Side-chain swaps in a minibinder against HU-beta

The target is the DNA-binding protein HU-beta from the Parcubacteria group.

Target sequence: MNRDTLIARISKTTQWSRKDVERILLAALEEIMEALRRGEEVSLVGFGQFLVTTRRPRRGVNPRNPEQALQIPAVNVVKFRAGKNLKDAARRAA

Starting binder sequence: SEEELLKILKDAVKNNPGSPDKALEQAYEKVKEYAEKNGMSEYFRKLSAKYGFAFLAPLLLAAAIQ

Computed backbone of the complex, before any changes:
């Protein structure tokens, strides 16, 4: 499914014009991105949650010199946790 | 409760065919009432002042498909 097909389906569901659906879809995606940039969570009731987590720094070794320790720095990663209604939809997939 | 919030958002979509702007306005008014009931008025006010109605767009779209 591409963006144009998604817009058309939302337009049918909401009875909003395709132009209006495109505008609000892009606004919604931008709001999610900006919240994650701030380290904030985005909770969409029933659907799921977008969040940023930090992987712990770890120690490793230089593979060319195993006696030398390396620090593997922390990194931010984006996670999504599916909500109940989204999980239920996937269970009904045919 | 989450169920109450979801119903508010779904009703806003259902009641406003032809205009997501009107759906966002109804959602805004009803979510504002919800926030007041749950002691979240200052948080809601800060979000609406900073982002206008657009901060509800992800919530409204997610509710529309549920």
């Amino acid at each position: 499914m591409n963006r144009d097909t998604l817009i058309a389906r939302i337009s049918k569901t909401t009875q909003w014009s395709r132009k209006d659906v495109e505008r609000i879809l892009l606004a919604a995606l931008e709001e999610i991105m900006e919240a994650l940039r701030r380290g904030e969570e985005v909770s969409l009731v029933g659907f799921g949650q977008f969040l940023v987590t930090t992987r712990r720094p770890r120690r490793g070794v230089n593979p060319r010199n195993p006696e030398q320790a390396l620090q593997i720095p922390a990194v931010n990663v984006v996670k999504f946790r599916a909500g109940k209604n989204l999980k239920d939809a996937a269970r009904r997939a045919a | 409760s989450e169920e109450e919030l979801l119903k508010i958002l779904k009703d806003a979509v259902k009641n406003n065919p032809g205009s997501p702007d009107k759906a966002l306005e109804q959602a805004y008014e009803k979510v504002k009432e919800y926030a007041e009931k749950n002691g979240m008025s200052e948080y809601f006010r800060k979000l609406s002042a900073k982002y206008g109605f657009a901060f509800l767009a992800p919530l409204l779209l997610a509710a529309a498909i549920q």

The structures and binding effects described here, however plausible, are computed rather than measured.

1. The binder swap P20A is predicted to leave binding about unchanged. P20, in the binder's second helix, rests against the target's W16 and D20, and alanine keeps both contacts, while binder A57 picks up target A27. The proline ring thus seems to offer little that a methyl group cannot. The starting design remains the parent, the design on which the next variant is built.

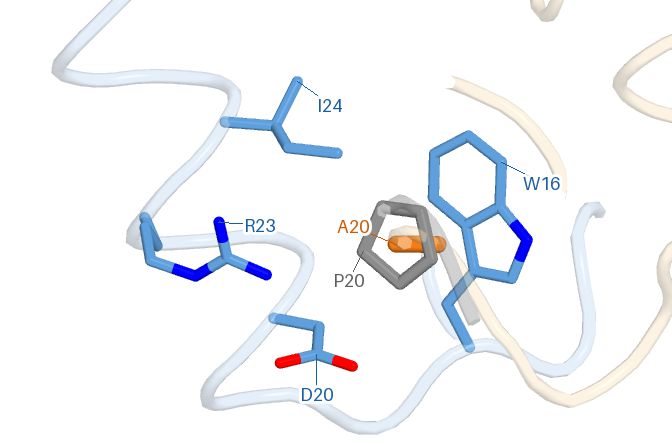
P20A beside target W16, D20, R23 and I24, with the old side chain in gray, the new one in orange and target residues in blue. Only one of the repeated predictions is pictured each time, with dashes for its possible hydrogen bonds; the text counts only contacts that most of the models share.

2. K50E/L60N ranks lower than the parent and is dropped. Binder K50, in helix 3, has no stable partner, whereas L60, in helix 4, lies against target W16. The variant cannot be placed reliably on the target, so its contacts are unknown. Asparagine may be too polar for the tryptophan ring, but the effects of the two swaps cannot be separated.

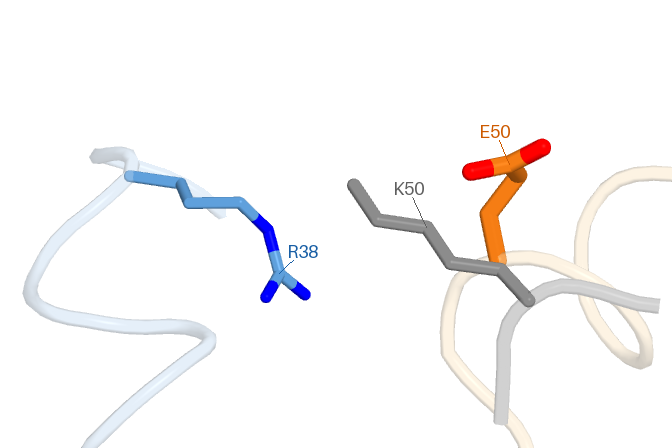
K50E near target R38, with the variant laid onto the parent's pose.

3. D21E/I65H is predicted to weaken binding. In the parent, binder D21 in helix 2 forms a salt bridge with target R23, and binder I65 in helix 4 meets target F47. The variant has no dependable binding geometry. Glutamate keeps the charge but lengthens the reach, and histidine brings polarity to a hydrophobic contact, so either could be responsible. Neither is kept.

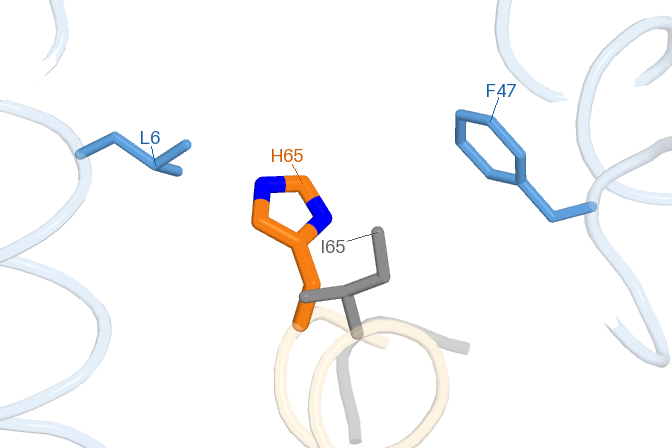
I65H with target L6 and F47.

4. K50R scores level with the parent. Where lysine has no lasting contact, arginine forms a salt bridge with target E40 and lies against target R38, and binder A54 also gains target E31. The attraction to E40 may be offset by bringing two positive side chains together. The parent keeps its lysine.

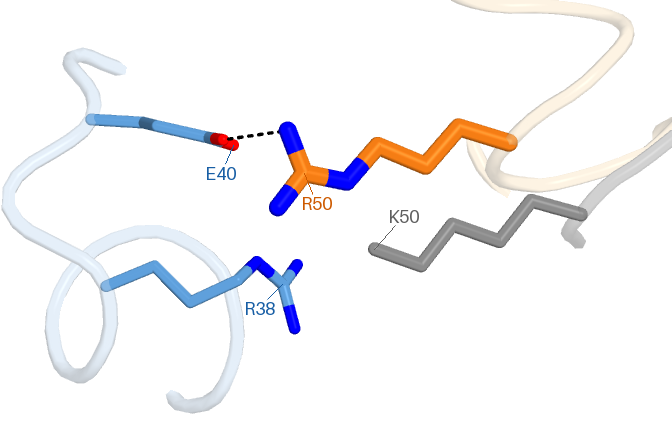
K50R with target R38 and E40.

5. A57L is computed to be neutral and is not adopted. Binder A57, in helix 4, sits against target A28, and leucine extends to target I24 as well. Elsewhere, binder P20 and A54 gain target I24 and E31, respectively, but the binder's first loop loses both the backbone hydrogen bond from N16 to target W16 and the contact from P17 to target Q15. The gains and losses may simply cancel.

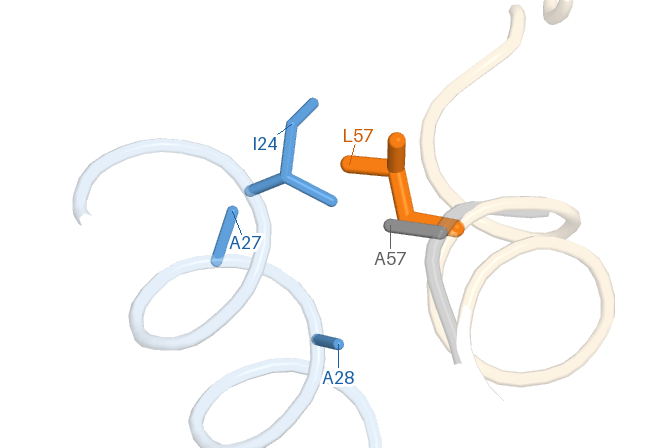
A57L with target I24, A27 and A28.

6. L61I/Q66H scores below the parent, which is retained. Binder L61, in helix 4, reaches the hydrophobic target residues I10 and L25. The binder's terminal Q66 lies over target G46 and F47 and hydrogen-bonds to target N85 and the backbone of V45. No trustworthy pose emerges for the variant. Isoleucine branches closer to the backbone than leucine, and histidine arranges its polar atoms differently from glutamine, so either swap could spoil a close fit.

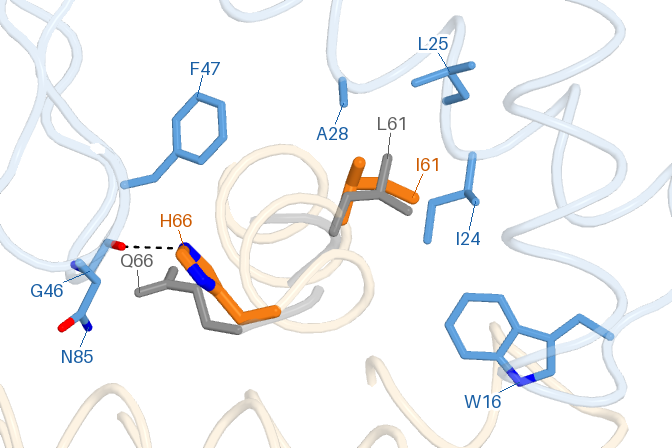
L61I and Q66H with target residues including I24, L25, G46, F47 and N85.

7. L5D/L9R is predicted to diminish binding and is discarded. Both leucines belong to the binder's first helix, where L5 rests on target V45 and L9 only grazes it. The variant's placement is uncertain, but two charged side chains are plausibly poor company for a valine, which offers nothing in return for the water they would have to shed.

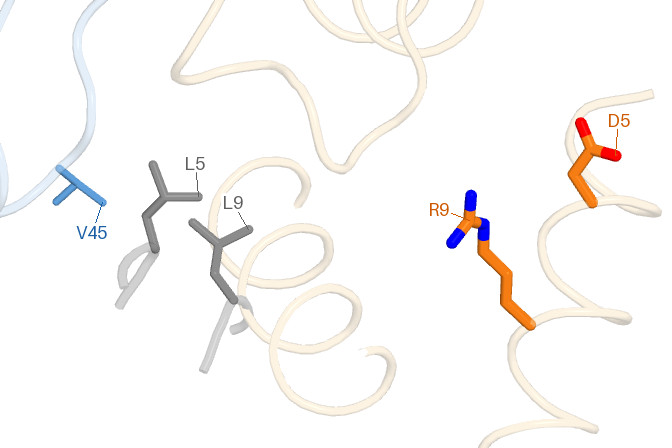
L5D and L9R near target V45, with the variant superimposed on the parent's pose.

8. P20L is predicted to strengthen binding. Leucine retains the contacts with target W16 and D20 and adds target I24. The neighboring binder loop changes its hold: G18 gains a backbone hydrogen bond with target T14, while V13, N16 and P17 lose their respective contacts with target T14, W16 and Q15. Binder A54 and A57 also gain target E31 and A27. A larger, flexible aliphatic group probably fills the space between target W16 and I24 better than proline or alanine does. This variant becomes the parent.

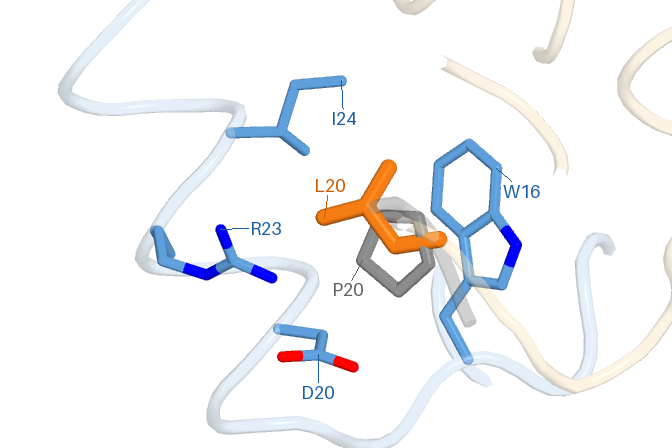
P20L with target W16, D20, R23 and I24.

9. L6F ranks about even with the new parent. Either side chain at this helix 1 position contacts target V45. In helix 4, binder A64 gains target W16 as binder A62 loses target F47. The site appears to accept an aromatic ring without profiting from it, and the leucine stays.

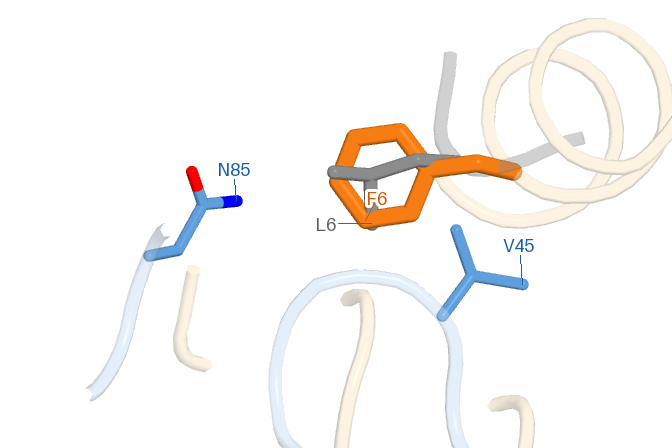
L6F with target V45 and N85.

10. A57F/P58I is computed to be strongly unfavorable. In the parent's helix 4, A57 faces target A27 and A28, and P58 nestles among target A28, E31, I32 and L44. The variant finds no convincing pose, and crowding is a likely cause where two helices approach so closely. The earlier tolerance of leucine at binder position 57 casts some suspicion on P58I, although phenylalanine is bulkier still. Both swaps are dropped.

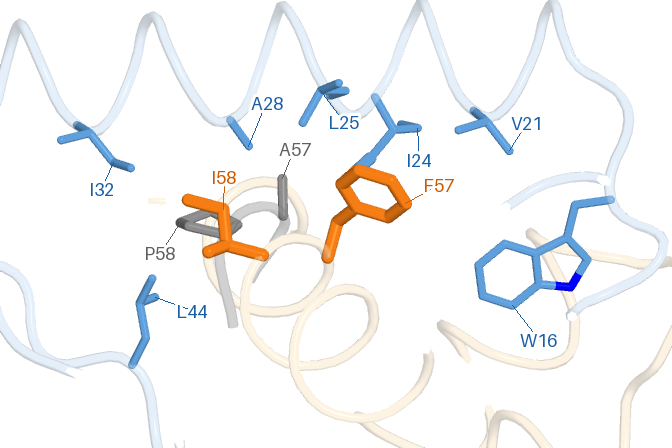
A57F and P58I with target residues including W16, I24, A28, I32 and L44.

11. L6F/L20F scores far below the parent and is set aside. Binder L6 contacts target V45, and binder L20 contacts target W16, D20 and I24, but the variant's own contacts cannot be assigned. Since L6F alone is neutral in the same parent, the loss points to L20F, alone or in combination. A broad, rigid ring may not fit the space that leucine occupies.

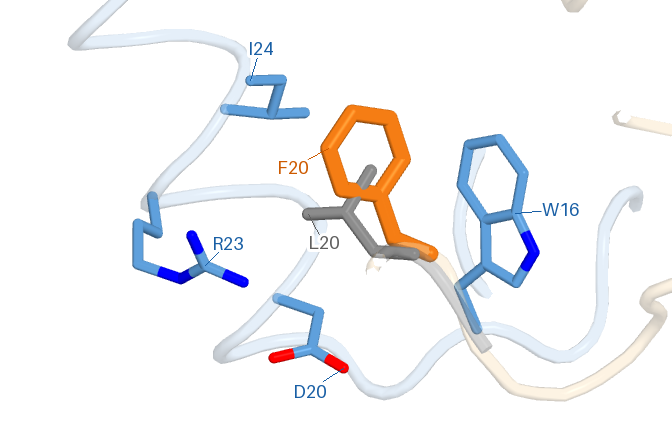
L20F with target W16, D20, R23 and I24.

12. E2D/Y51S is predicted to boost binding. In the binder's first helix, aspartate keeps the contact that glutamate makes with target V45. In helix 3, Y51 gives up its hydrogen bond to target R38, and serine merely brushes target E31. These contacts do not explain the gain, and neither swap is tested alone, although the tyrosine's hydrogen bond is evidently dispensable. Both swaps are carried forward.

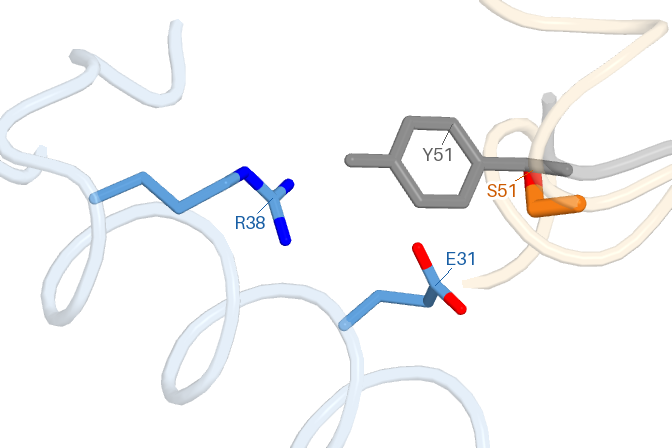
Y51S with target E31 and R38.

13. S41A/K50R ranks higher and becomes the parent. Binder position 41, in helix 3, has no stable target contact with either side chain. Binder K50 now lies near the like charge of target R38, and arginine, while still close to that charge, adds packing against R38 and a salt bridge with target E40. The same swap is neutral in variant 4, so its value may depend on having serine rather than tyrosine next door. Alternatively, the gain may come from alanine stabilizing the helix.

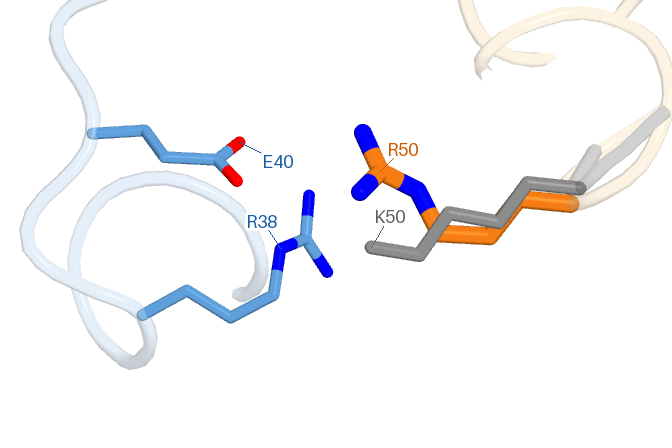
K50R beside target R38 and E40.

14. K7R/P17S/L24M/F53K is computed to be favorable, and all four swaps pass into the parent. Binder positions 7 and 53 have no persistent target contact before or after. Loop residue 17 skims target Q15 as either proline or serine. In helix 2, methionine lightly touches target I24, with which the parent's L24 no longer has steady contact. So small a change at the interface does not account for the gain, and no single swap can be credited.

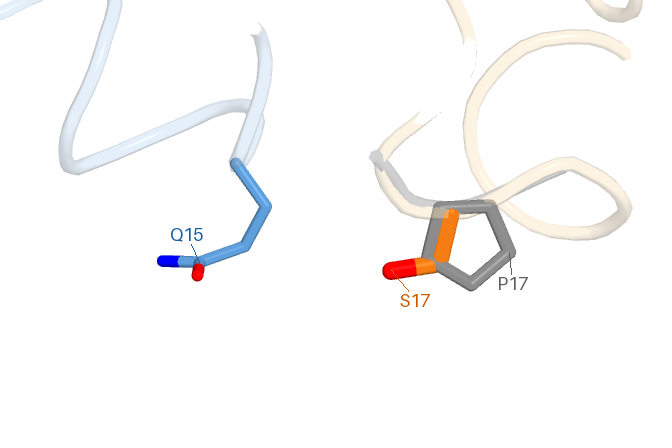
P17S with target Q15.

15. L20A/P58Y is predicted to weaken binding severely and is not kept. The parent's L20 spans target W16, D20 and I24, and its P58 fits among target A28, E31, I32 and L44. With no reliable pose for the variant, the cause can only be inferred. Alanine probably surrenders the advantage of leucine, as variants 1 and 8 suggest, while tyrosine may overfill the site of the compact proline.

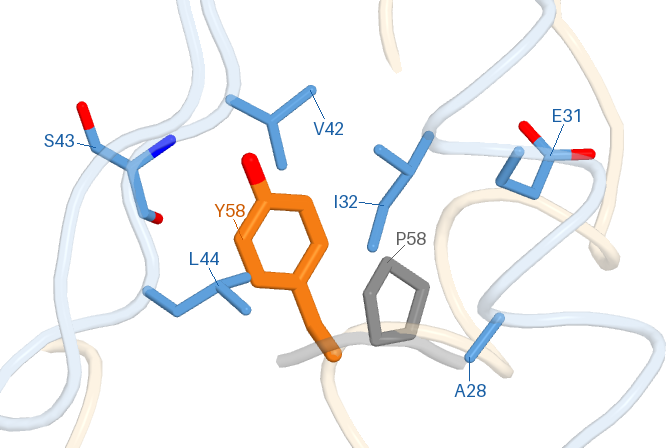
P58Y among target residues including A28, E31, I32 and L44, with the variant laid onto the parent's pose.

16. S19K/D21Y/R50D/L60S ranks far lower, leaving the parent unchanged. Binder D21 and R50 form salt bridges with target R23 and E40, respectively, while binder L60 now rests on target I24 and loop residue S19 grazes target W16. The variant's binding mode is unresolved. Its swaps remove the binder's half of both charge pairs, potentially set an acid beside target E40, and replace a hydrophobic side chain with a small polar one. Any of these could contribute.

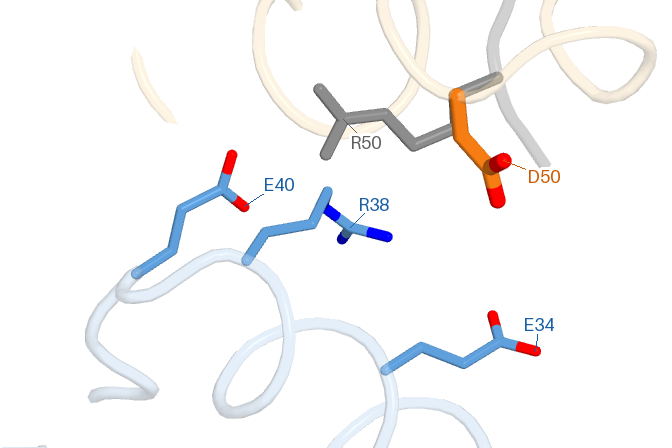
R50D near target E34, R38 and E40, with the variant superimposed on the parent's pose.

17. L20P is predicted to diminish binding. The restored proline touches the same target residues as leucine, W16, D20 and I24, but binder L60 loses its contact with target I24. Merely reaching I24 from position 20 is therefore not enough, as variant 5 also indicates. Leucine probably packs more fully there and may help seat the binder's L60. The result agrees with variant 8, and leucine is retained.

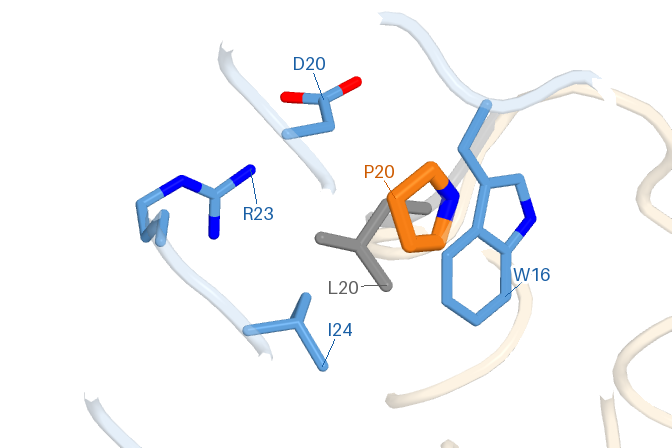
L20P with target W16, D20, R23 and I24.

18. R50K/A54S/P58I/L61A is computed to be highly unfavorable and is discarded. In the parent, R50 pairs with target E40, A54 meets target E31, P58 sits among target A28, E31, I32 and L44, and L61 reaches target I10, I24 and L25. The variant cannot be positioned with confidence. Shortening the leucine could leave a hydrophobic gap, and P58I appears in another large loss, in variant 10, but none of the four swaps is isolated.

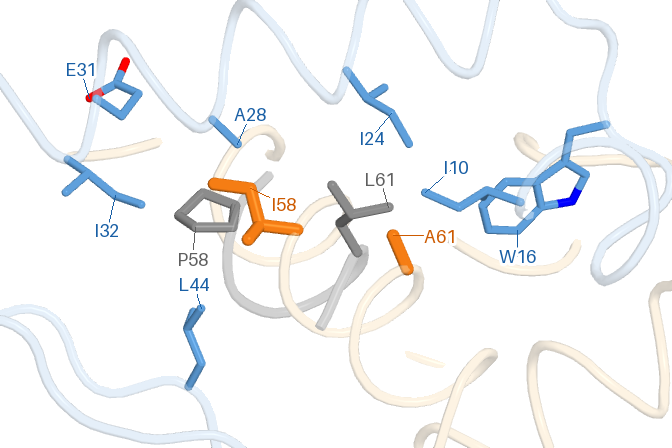
P58I and L61A with target residues including I10, I24, A28, I32 and L44.

19. L60Y/Q66N scores far below the parent and is not adopted. Binder L60 lies against target I24, while binder Q66 covers target G46 and F47 and hydrogen-bonds to target N85 and the V45 backbone. The new contacts are too uncertain to describe. Asparagine keeps the amide but is one carbon shorter and may not reach both partners, and tyrosine may be too large for the leucine's place.

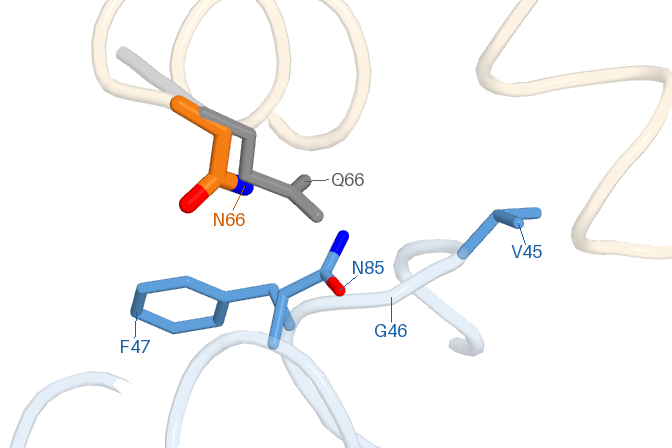
Q66N near target V45, G46, F47 and N85, with the variant laid onto the parent's pose.

The best design overall is variant 14, which carries E2D/K7R/P17S/P20L/L24M/S41A/K50R/Y51S/F53K. It ranks far higher than the starting design, and its interface is predicted with confidence.

Final binder sequence: SDEELLRILKDAVKNNSGSLDKAMEQAYEKVKEYAEKNGMAEYFRKLSARSGKAFLAPLLLAAAIQ

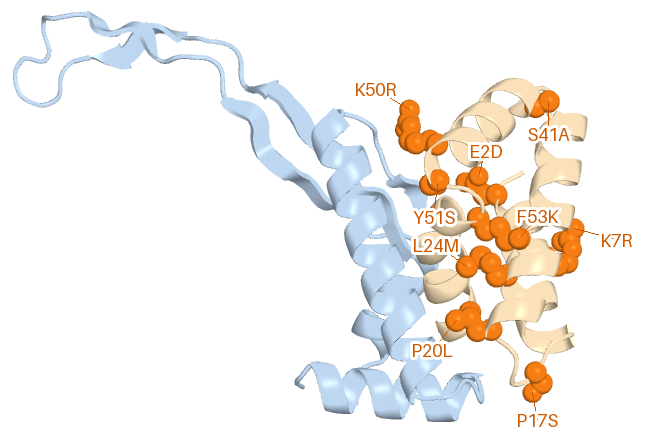
The whole final complex, with the target in pale blue, the binder in pale orange and the side chains that differ from the start as orange spheres.

The predictions favor a binder that lays a closely fitted, mostly aliphatic helix across the target's hydrophobic surface. In binder helix 4, compact A54, A57 and P58 face the target helix from A27 to I32, the leucines at 59 to 61 cover target L44, I24, L25 and I10, and A62 and A64 meet target F47 and W16. Binder L5 and L6 add nonpolar contact with target V45. The clearest individual preference is for leucine at binder position 20, against target W16, D20 and I24, where it outranks proline in both directions of the swap.

Around this core, the favored design keeps binder D21 opposite target R23 and a glutamine at 66 that reaches target N85 and the V45 backbone. Binder R50 pairs with target E40, although a benefit appears only alongside A41 and S51. The predictions argue against an aromatic ring at binder position 20, bulky replacements for P58, charged or polar groups at the hydrophobic positions 5, 60 and 65, and even modest changes to L61 or Q66. These cautions come from variants with several swaps, so they are less certain for any one position than the preference for L20.